The target is a bacterial nitrate reductase molybdenum cofactor assembly chaperone.

Target sequence: MAAALEDLKRFGPLLRYPAPGSAQAVQRALAVVAPQSLAARELAALSEFLDGKDLYTLEEEYTRTFDINPVVTLDVGFQLFGLAYKRGEFLVKMRQALARCGMEQGTELADYLPTLLELAAALPADEGLALVEECIAPAVKRMAAGLPEKAGGFAHGLKALHAHLAANWGCSDIADPDLRDEAHDITEGYEYSPGDLDDLRLGVNRHV

Starting minibinder sequence: EDDDFYDQVEKWVARLEQYLENASGVSKELVEKAIPAIEEIKELARRGDERKAYRAARKLKIIFNRIEEEKGERR

Folding the sequences together gives this model.
């Protein structure tokens, strides 16, 4: 299971705000997925999308795909709790876990999916597994379910991660049909409860 | 197609405006940065300058990340 967390971490760079080296990140992720798997096909599509594009074009595509789309935002706490008070508590817990592991969050919030993928591999194995099972996997399922039919090429990175989680972590559902048909209303309070803060607190507290 | 982009930007910005109106205790400096950034992306979206609108949206997200961080520090 510790090796599975190290493998999962390789999907983080595919989903970060663009920087040089994207092709290398795809190859590192391809090395840990089964050949001919759905994840491998999505990674190949991502590689094809990235090929020949300048950094400014990639930045624009990333922003269109994730930053301005609340349904598909890569903020795990938002996917779980919306803008409710529980997201704030989740952010505090994630900042504390990052600090315990000597990790920096940068300009993104502490619940940013690429950061949490790295955090899961840095935590003690039982806490890292709990973070994936209780928070990352259900959030990625919602993100993938929220993708529009004509999502841009960065969507392949998210689809690859979702397929990998489904194949290796018991996440058998591909997408929630009800979530596909609705944009999230961030002002009404988002009532998604696959990972209660009490459950996450137990996982985080076990480290000490 | 392109109408989907501008609809997404308008919805996103409207939610950020409501969040900002309800964000007591946030530093005046961050609010003063957020308001003109909101107006900039709205104008760029209206003019159809997608490239500049996407870049402005990234800047605005970073400002709101700082606002959310600042609120969390008060807990």
């Amino acid at each position: 299971m510790a090796a599975a967390l190290e493998d999962l971490k390789r999907f983080g760079p595919l989903l970060r705000y663009p920087a040089p080296g994207s092709a290398q990140a795809v190859q590192r992720a391809l090395a840990v997925v089964a050949p001919q798997s759905l994840a491998a096909r999505e990674l190949a599509a991502l590689s094809e999308f990235l090929d020949g594009k300048d950094l400014y074009t990639l930045e624009e595509e990333y922003t269109r795909t994730f930053d301005i789309n609340p349904v598909v935002t890569l903020d795990v706490g938002f996917q779980l709790f919306g803008l409710a008070y529980k997201r704030g508590e989740f952010l505090v817990k994630m900042r504390q876990a990052l600090a315990r592991c000597g990790m920096e969050q940068g300009t993104e919030l502490a619940d940013y999916l690429p950061t949490l993928l790295e955090l899961a591999a840095a935590l003690p194995a039982d806490e890292g597994l709990a973070l994936v099972e209780e928070c990352i996997a259900p959030a990625v399922k919602r993100m993938a379910a929220g993708l529009p039919e004509k999502a841009g090429g960065f969507a392949h990175g998210l689809k690859a991660l979702h397929a990998h989680l489904a194949a290796n972590w018991g996440c058998s559902d591909i997408a929630d049909p009800d979530l596909r048909d609705e944009a999230h209303d961030i002002t009404e309070g988002y009532e998604y409860s696959p990972g209660d803060l009490d459950d996450l607190r137990l996982g985080v507290n076990r480290h000490v | 197609e392109d109408d989907d982009f501008y609809d997404q930007v308008e919805k996103w910005v409207a939610r950020l405006e409501q969040y900002l109106e309800n964000a007591s205790g946030v530093s005046k400096e961050l609010v003063e940065k957020a308001i003109p950034a909101i107006e900039e992306i709205k104008e760029l979206a209206r003019r159809g300058d997608e490239r500049k609108a996407y870049r402005a949206a990234r800047k605005l997200k970073i400002i709101f990340n700082r606002i959310e961080e600042e609120k969390g520090e008060r807990r």

All structures and outcomes described here are computed predictions, and none has been checked by experiment.

## Variant 1: R15K and E68P

With R15K in the binder's helix 1 and E68P in helix 3, the variant ranks far lower than the starting design, which remains the template. No reliable binding mode is predicted. Binder Arg15 has no stable contact to lose, whereas Glu68 rests against target Leu109. Proline lacks the backbone NH that a helix needs, making it the likelier cause, though the swaps are not tested separately.

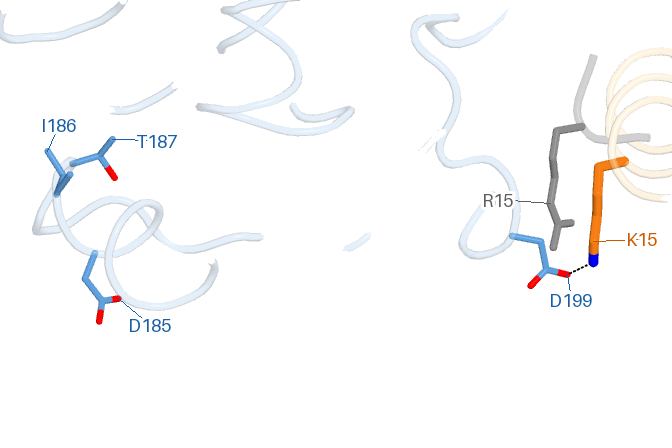
R15K near target Asp185, Ile186, Thr187 and Asp199, with the old side chain gray, the new one orange and target residues blue. The close-ups each come from a single predicted structure, whose polar contacts are dashed; only those that persist from model to model count as bonds in the text.

## Variant 2: F5Y and R55Y

Pairing F5Y in helix 1 with R55Y in helix 3 ranks far lower, and the complex cannot be modelled with confidence. Binder Phe5 makes no lasting target contact, but Arg55 lies against target Tyr56 and forms a salt bridge with Glu59. Tyrosine cannot supply that positive charge, which may explain the drop.

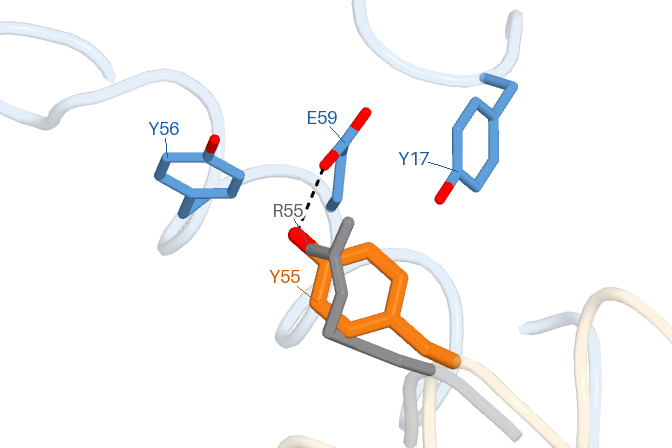
R55Y beside target Tyr17, Tyr56 and Glu59.

## Variant 3: Y54E and R58Q

The helix 3 swaps Y54E and R58Q rank far lower, leaving the binder's placement uncertain. In the template, Tyr54 covers target Glu60, Thr63 and Arg64, while Arg58 meets target Tyr17 and pairs with Asp67 and Glu108. Adding a negative charge and removing a positive one probably both suit this acidic surface poorly.

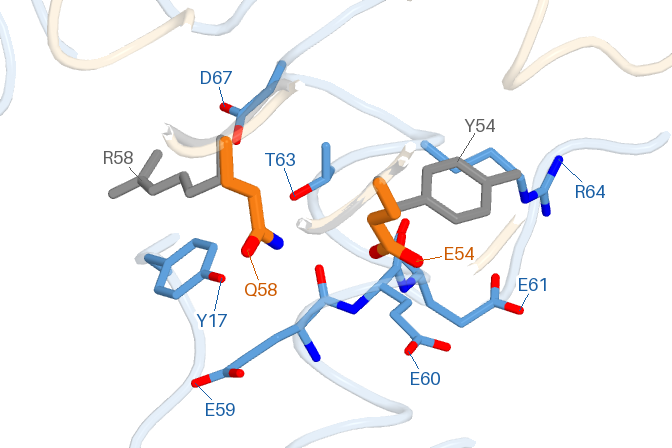
Y54E and R58Q laid onto the template's pose, near target Glu60, Thr63, Arg64 and Asp67.

## Variant 4: Q8D and N65Y

Q8D and N65Y together rank far lower, with no dependable docking predicted. Binder Gln8, in helix 1, only grazes target Arg64 and Ile68. Asn65, in helix 3, hydrogen-bonds to the backbone of target Thr107 and contacts Leu109. A bulky tyrosine may be unable to reproduce that close polar fit.

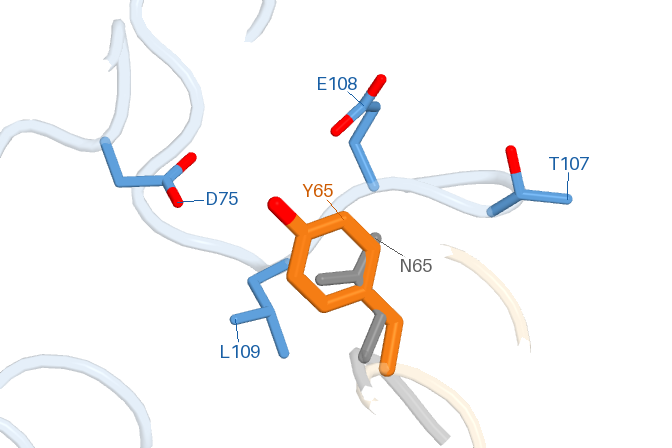
N65Y laid onto the template's pose, beside target Thr107, Glu108 and Leu109.

## Variant 5: W12L and E69Q

The variant carrying W12L and E69Q ranks lower. In helix 1, leucine still reaches target Ile68, as Trp12 does. In helix 3, Gln69 keeps the glutamate's hydrogen bond to target Gln105 and its contact with Leu109, and adds contact with Arg95. These contacts do not explain the decline, although leucine offers less surface than tryptophan.

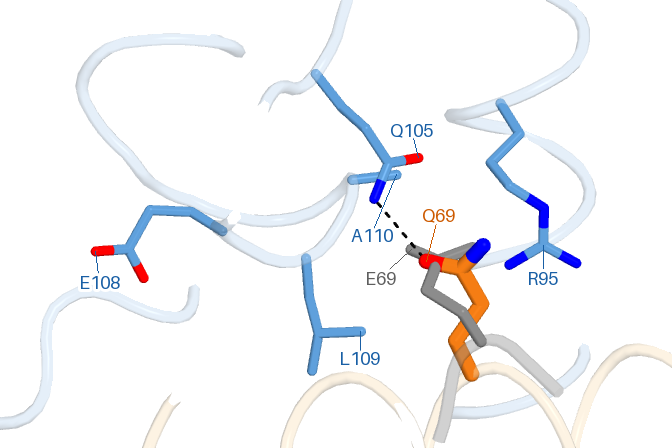
E69Q among target Arg95, Gln105 and Leu109.

## Variant 6: A57I and E69V

Combining A57I and E69V, both in helix 3, gives a variant that ranks lower. The binder moves, and Ile57 fits against target Thr63 and Ile68, which alanine only brushes. Val69, however, gives up the hydrogen bond to target Gln105 and the contact with Leu109. Those losses may outweigh the added packing.

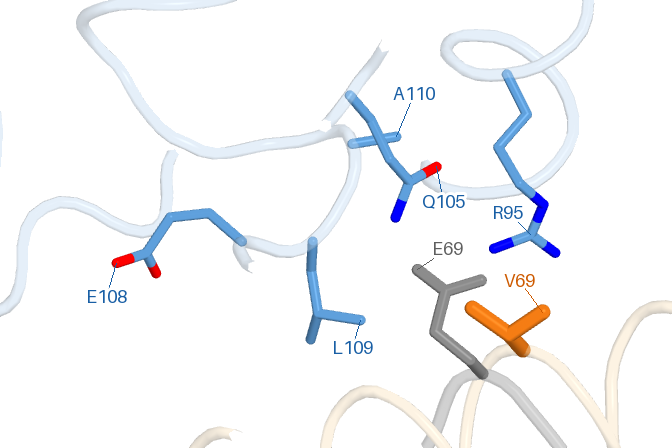
E69V with target Arg95, Gln105 and Leu109.

## Variant 7: Y54V and E68I

With Y54V and E68I in helix 3, the variant ranks far higher and becomes the template. Binder Val54 keeps contact with target Glu60 and Thr63 but no longer reaches Arg64. Binder Ile68 replaces a charged side chain with a hydrophobic one against target Leu109, plausibly a better match. The binder also repositions, and its Arg55 gains a salt bridge with target Glu60. Either swap, or both, could be responsible.

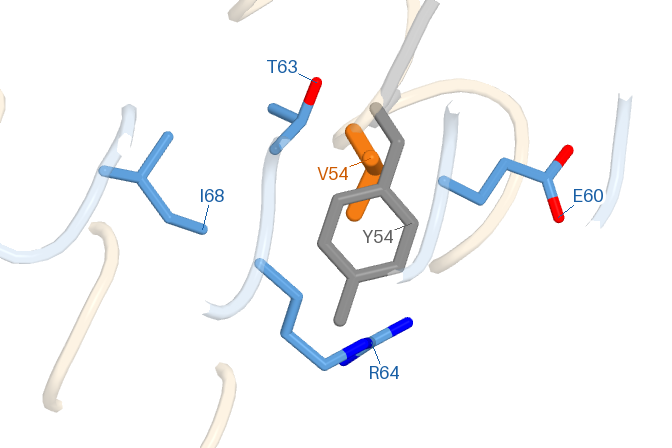
Y54V beside target Glu60, Thr63, Arg64 and Ile68.

## Variant 8: R58A and R75L

R58A in helix 3, joined by R75L at the binder's C terminus, ranks lower than the new template. Alanine drops the salt bridges to target Asp67 and Glu108 and only skims Tyr17 and Thr63. Leu75 loses a faint contact with target Tyr85. Elsewhere, binder Ile62 leaves target Thr107, while binder Gln8 gains contact with target Asn69. The missing charge at 58 seems the main cost.

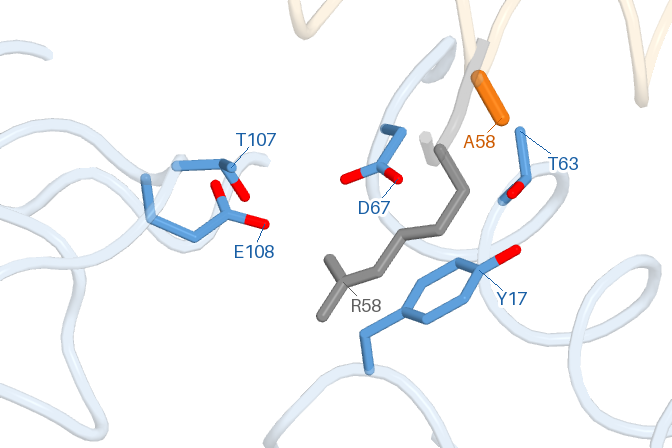
R58A facing target Tyr17, Thr63, Asp67 and Glu108.

## Variant 9: R58F and N65F

The variant with R58F and N65F ranks far lower, and its binding mode is unresolved. Phenylalanine can provide neither binder Arg58's salt bridges to target Asp67 and Glu108 nor Asn65's hydrogen bond to the target Thr107 backbone. Aromatic bulk appears a poor substitute for these polar interactions.

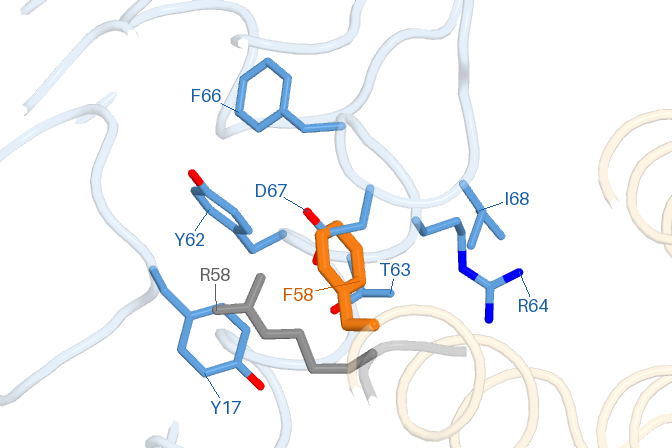
R58F laid onto the template's pose, near target Tyr17, Thr63 and Asp67.

## Variant 10: V54L and E69Q

V54L with E69Q ranks higher, and both swaps pass into the template. As the binder settles differently, its longer Leu54 regains target Arg64 while keeping Glu60 and Thr63. Gln69 retains the hydrogen bond to target Gln105. It touches Arg95 without the template glutamate's salt bridge, and loses Leu109. Since E69Q also appears in a lower-ranking variant, leucine is the more plausible source of the gain, though this is not isolated.

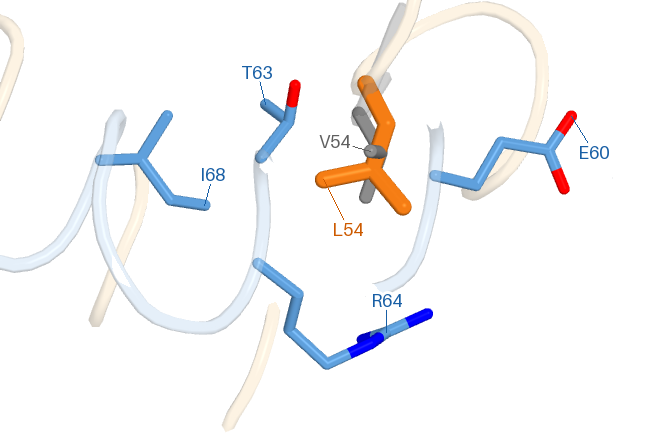
V54L beside target Glu60, Thr63, Arg64 and Ile68.

## Variant 11: L54Q and E73Q

Introducing L54Q and E73Q leaves the variant ranking far lower. Binder Gln54 keeps target Glu60 and Thr63 but loses Arg64, and binder Gln8 parts from target Ile68. Near the end of helix 3, Gln73 forfeits the salt bridge to target Arg95 and scarcely reaches it. Valine at 54 also misses Arg64, so the added polarity there or the lost charge at 73 is a likelier explanation.

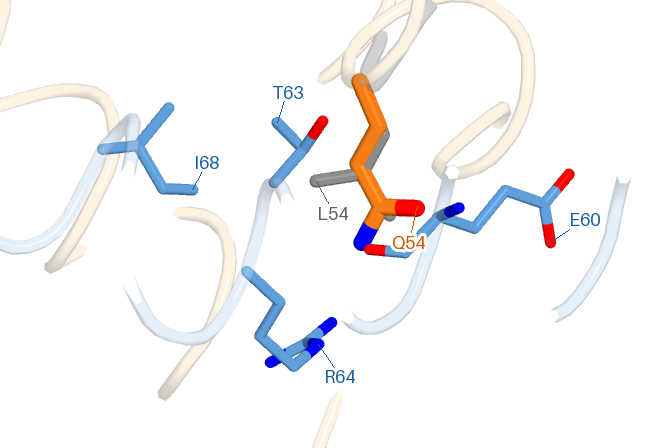
L54Q near target Glu60, Thr63, Arg64 and Ile68.

## Variant 12: D7R and R74N

D7R in helix 1 and R74N in helix 3 rank level with the template, which is kept. The binder's placement changes, but neither position holds a target contact before or after. Charge changes seem to matter little at these sites.

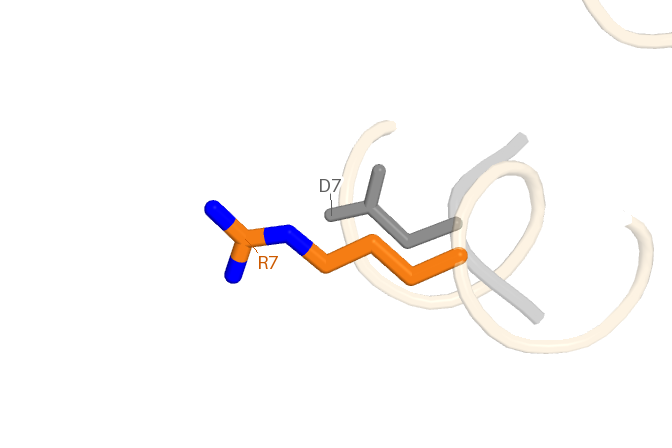
D7R, with no target residue close enough to draw.

## Variant 13: E43S and G72A

For E43S and G72A, the ranking is essentially unchanged, and neither is adopted. Binder position 43, in helix 2, stays out of contact. In helix 3, Gly72 just approaches target Gly88 and Val92, whereas alanine nestles against Gly88 and Leu91. The binder also adjusts, bringing Asn65 against target Glu108. Extra contacts do not always lift a design.

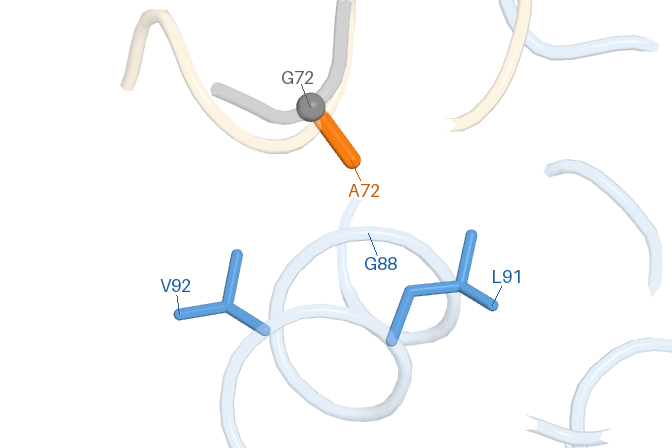
G72A facing target Gly88, Leu91 and Val92.

## Variant 14: E1S and E43S

E1S at the binder's N terminus, together with E43S, ranks about the same as the template and is not retained. Neither the glutamates nor the serines engage the target consistently, which probably explains why these charges are dispensable.

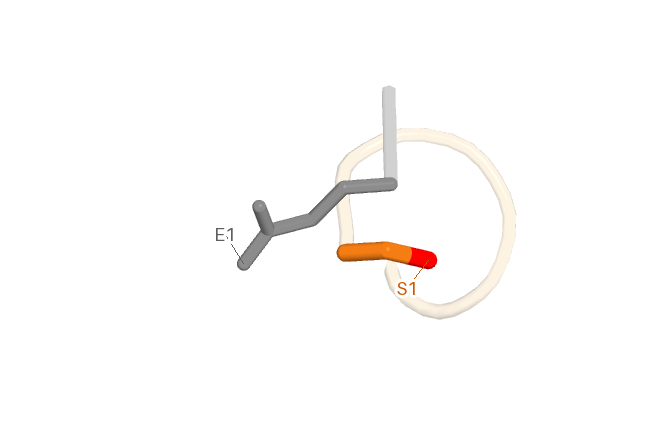
E1S, with no target residue near enough to show.

## Variant 15: D4M and I68V

The pair D4M and I68V ranks on a par with the template, which stands. Binder position 4, in helix 1, remains clear of the target. Despite some movement of the binder, Val68 contacts target Leu109 as isoleucine does, suggesting that either β-branched hydrophobic residue can serve.

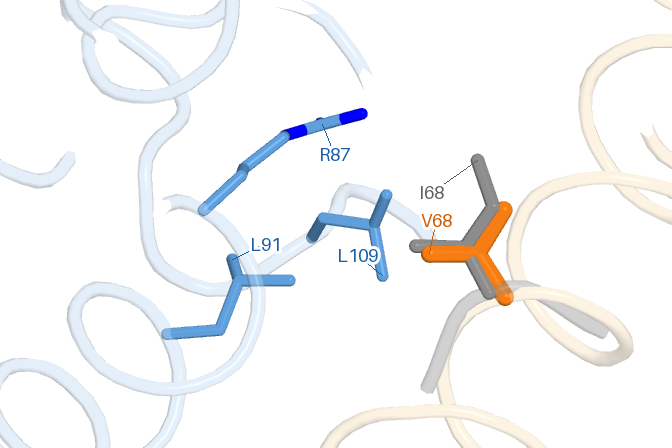
I68V near target Arg87, Leu91 and Leu109.

## Variant 16: R55I and E73L

With R55I and E73L, the variant ranks lower. The binder is displaced, and Ile55 keeps none of the arginine's contact with target Tyr56 or its salt bridges to Glu59 and Glu60. Leu73 still lies against target Arg95 but cannot pair with its charge. Both swaps remove charge complementarity, the probable cause.

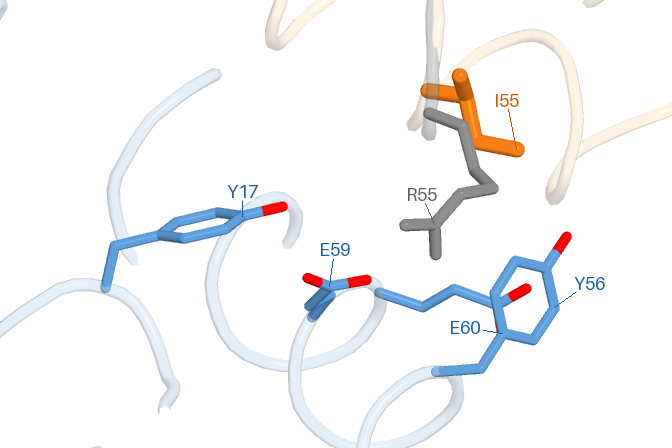
R55I beside target Tyr56, Glu59 and Glu60.

## Variant 17: Q8R and R58K

Q8R combined with R58K ranks lower. Binder Arg8 trades glutamine's contact with target Ile68 for contact with Arg64, including a hydrogen bond to its backbone. Lys58 preserves the arginine's interactions with target Tyr17, Asp67 and Glu108. The contacts give no clear explanation, though Arg8 does bring like charges together, and lysine has fewer hydrogen-bonding options than arginine.

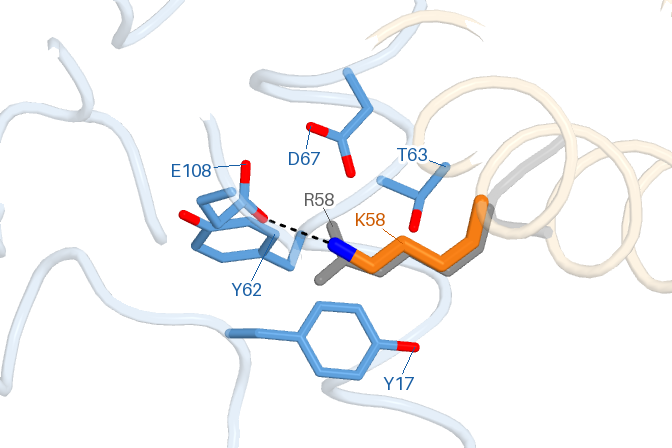
R58K among target Tyr17, Asp67 and Glu108.

## Variant 18: N65M and I68L

The variant bearing N65M and I68L ranks far lower. The binder is reseated, with both new side chains still touching target Leu109, but Met65 lacks the hydrogen bond to the target Thr107 backbone. Every replacement tried for Asn65 accompanies a large drop, pointing to that bond, although leucine's different shape at 68 may contribute.

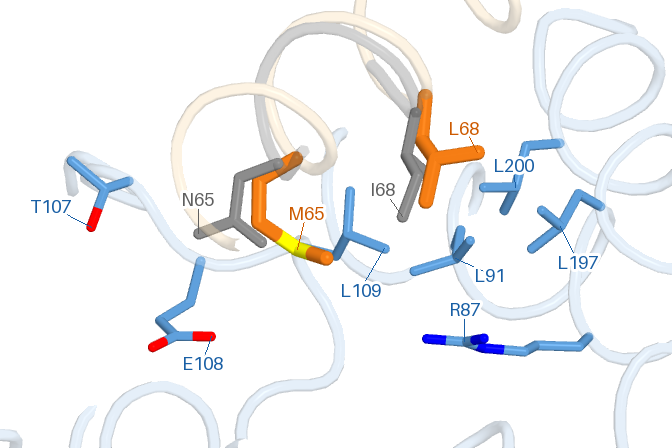
N65M and I68L near target Thr107, Glu108 and Leu109.

## The final design

The best design is variant 10, which carries Y54L, E68I and E69Q relative to the start. It ranks far higher than the starting design, and its interface is predicted with confidence.

Final sequence: EDDDFYDQVEKWVARLEQYLENASGVSKELVEKAIPAIEEIKELARRGDERKALRAARKLKIIFNRIIQEKGERR

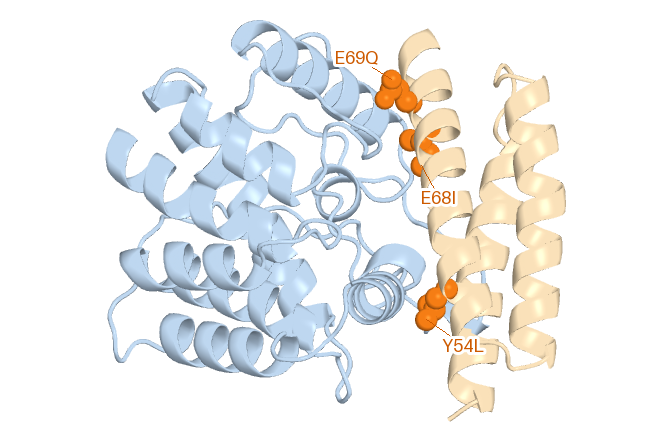
The final complex, with the target pale blue, the binder pale orange and side chains that differ from the start as orange spheres.

## What this target wants

The predictions favor an interface carried by the binder's helix 3, with positive side chains facing the target's acidic residues. Binder Arg51 pairs with target Glu60, Arg55 with Glu59 and Glu60, and Arg58 and Lys61 with Asp67 and Glu108. Binder Glu50 and Glu73 meet target Arg64 and Arg95. Of these binder positions, only 55, 58 and 73 were varied.

Among the charges, the models prefer aliphatic side chains: leucine at binder position 54, over target Glu60, Thr63 and Arg64, and isoleucine or valine at 68, against target Leu109. They also favor asparagine at 65 for the target Thr107 backbone, and glutamine or glutamate at 69 for target Gln105. From helix 1, Gln8 and Trp12 cover target Ile68, and Trp12 hydrogen-bonds to the target Asp67 backbone.

The predictions argue against proline within helix 3, glutamate or glutamine at 54, bulky replacements for Asn65, and loss of charge at 55, 58 or 73. Swaps away from the interface offer little. Because every variant changes two residues, these preferences are inferences about individual positions.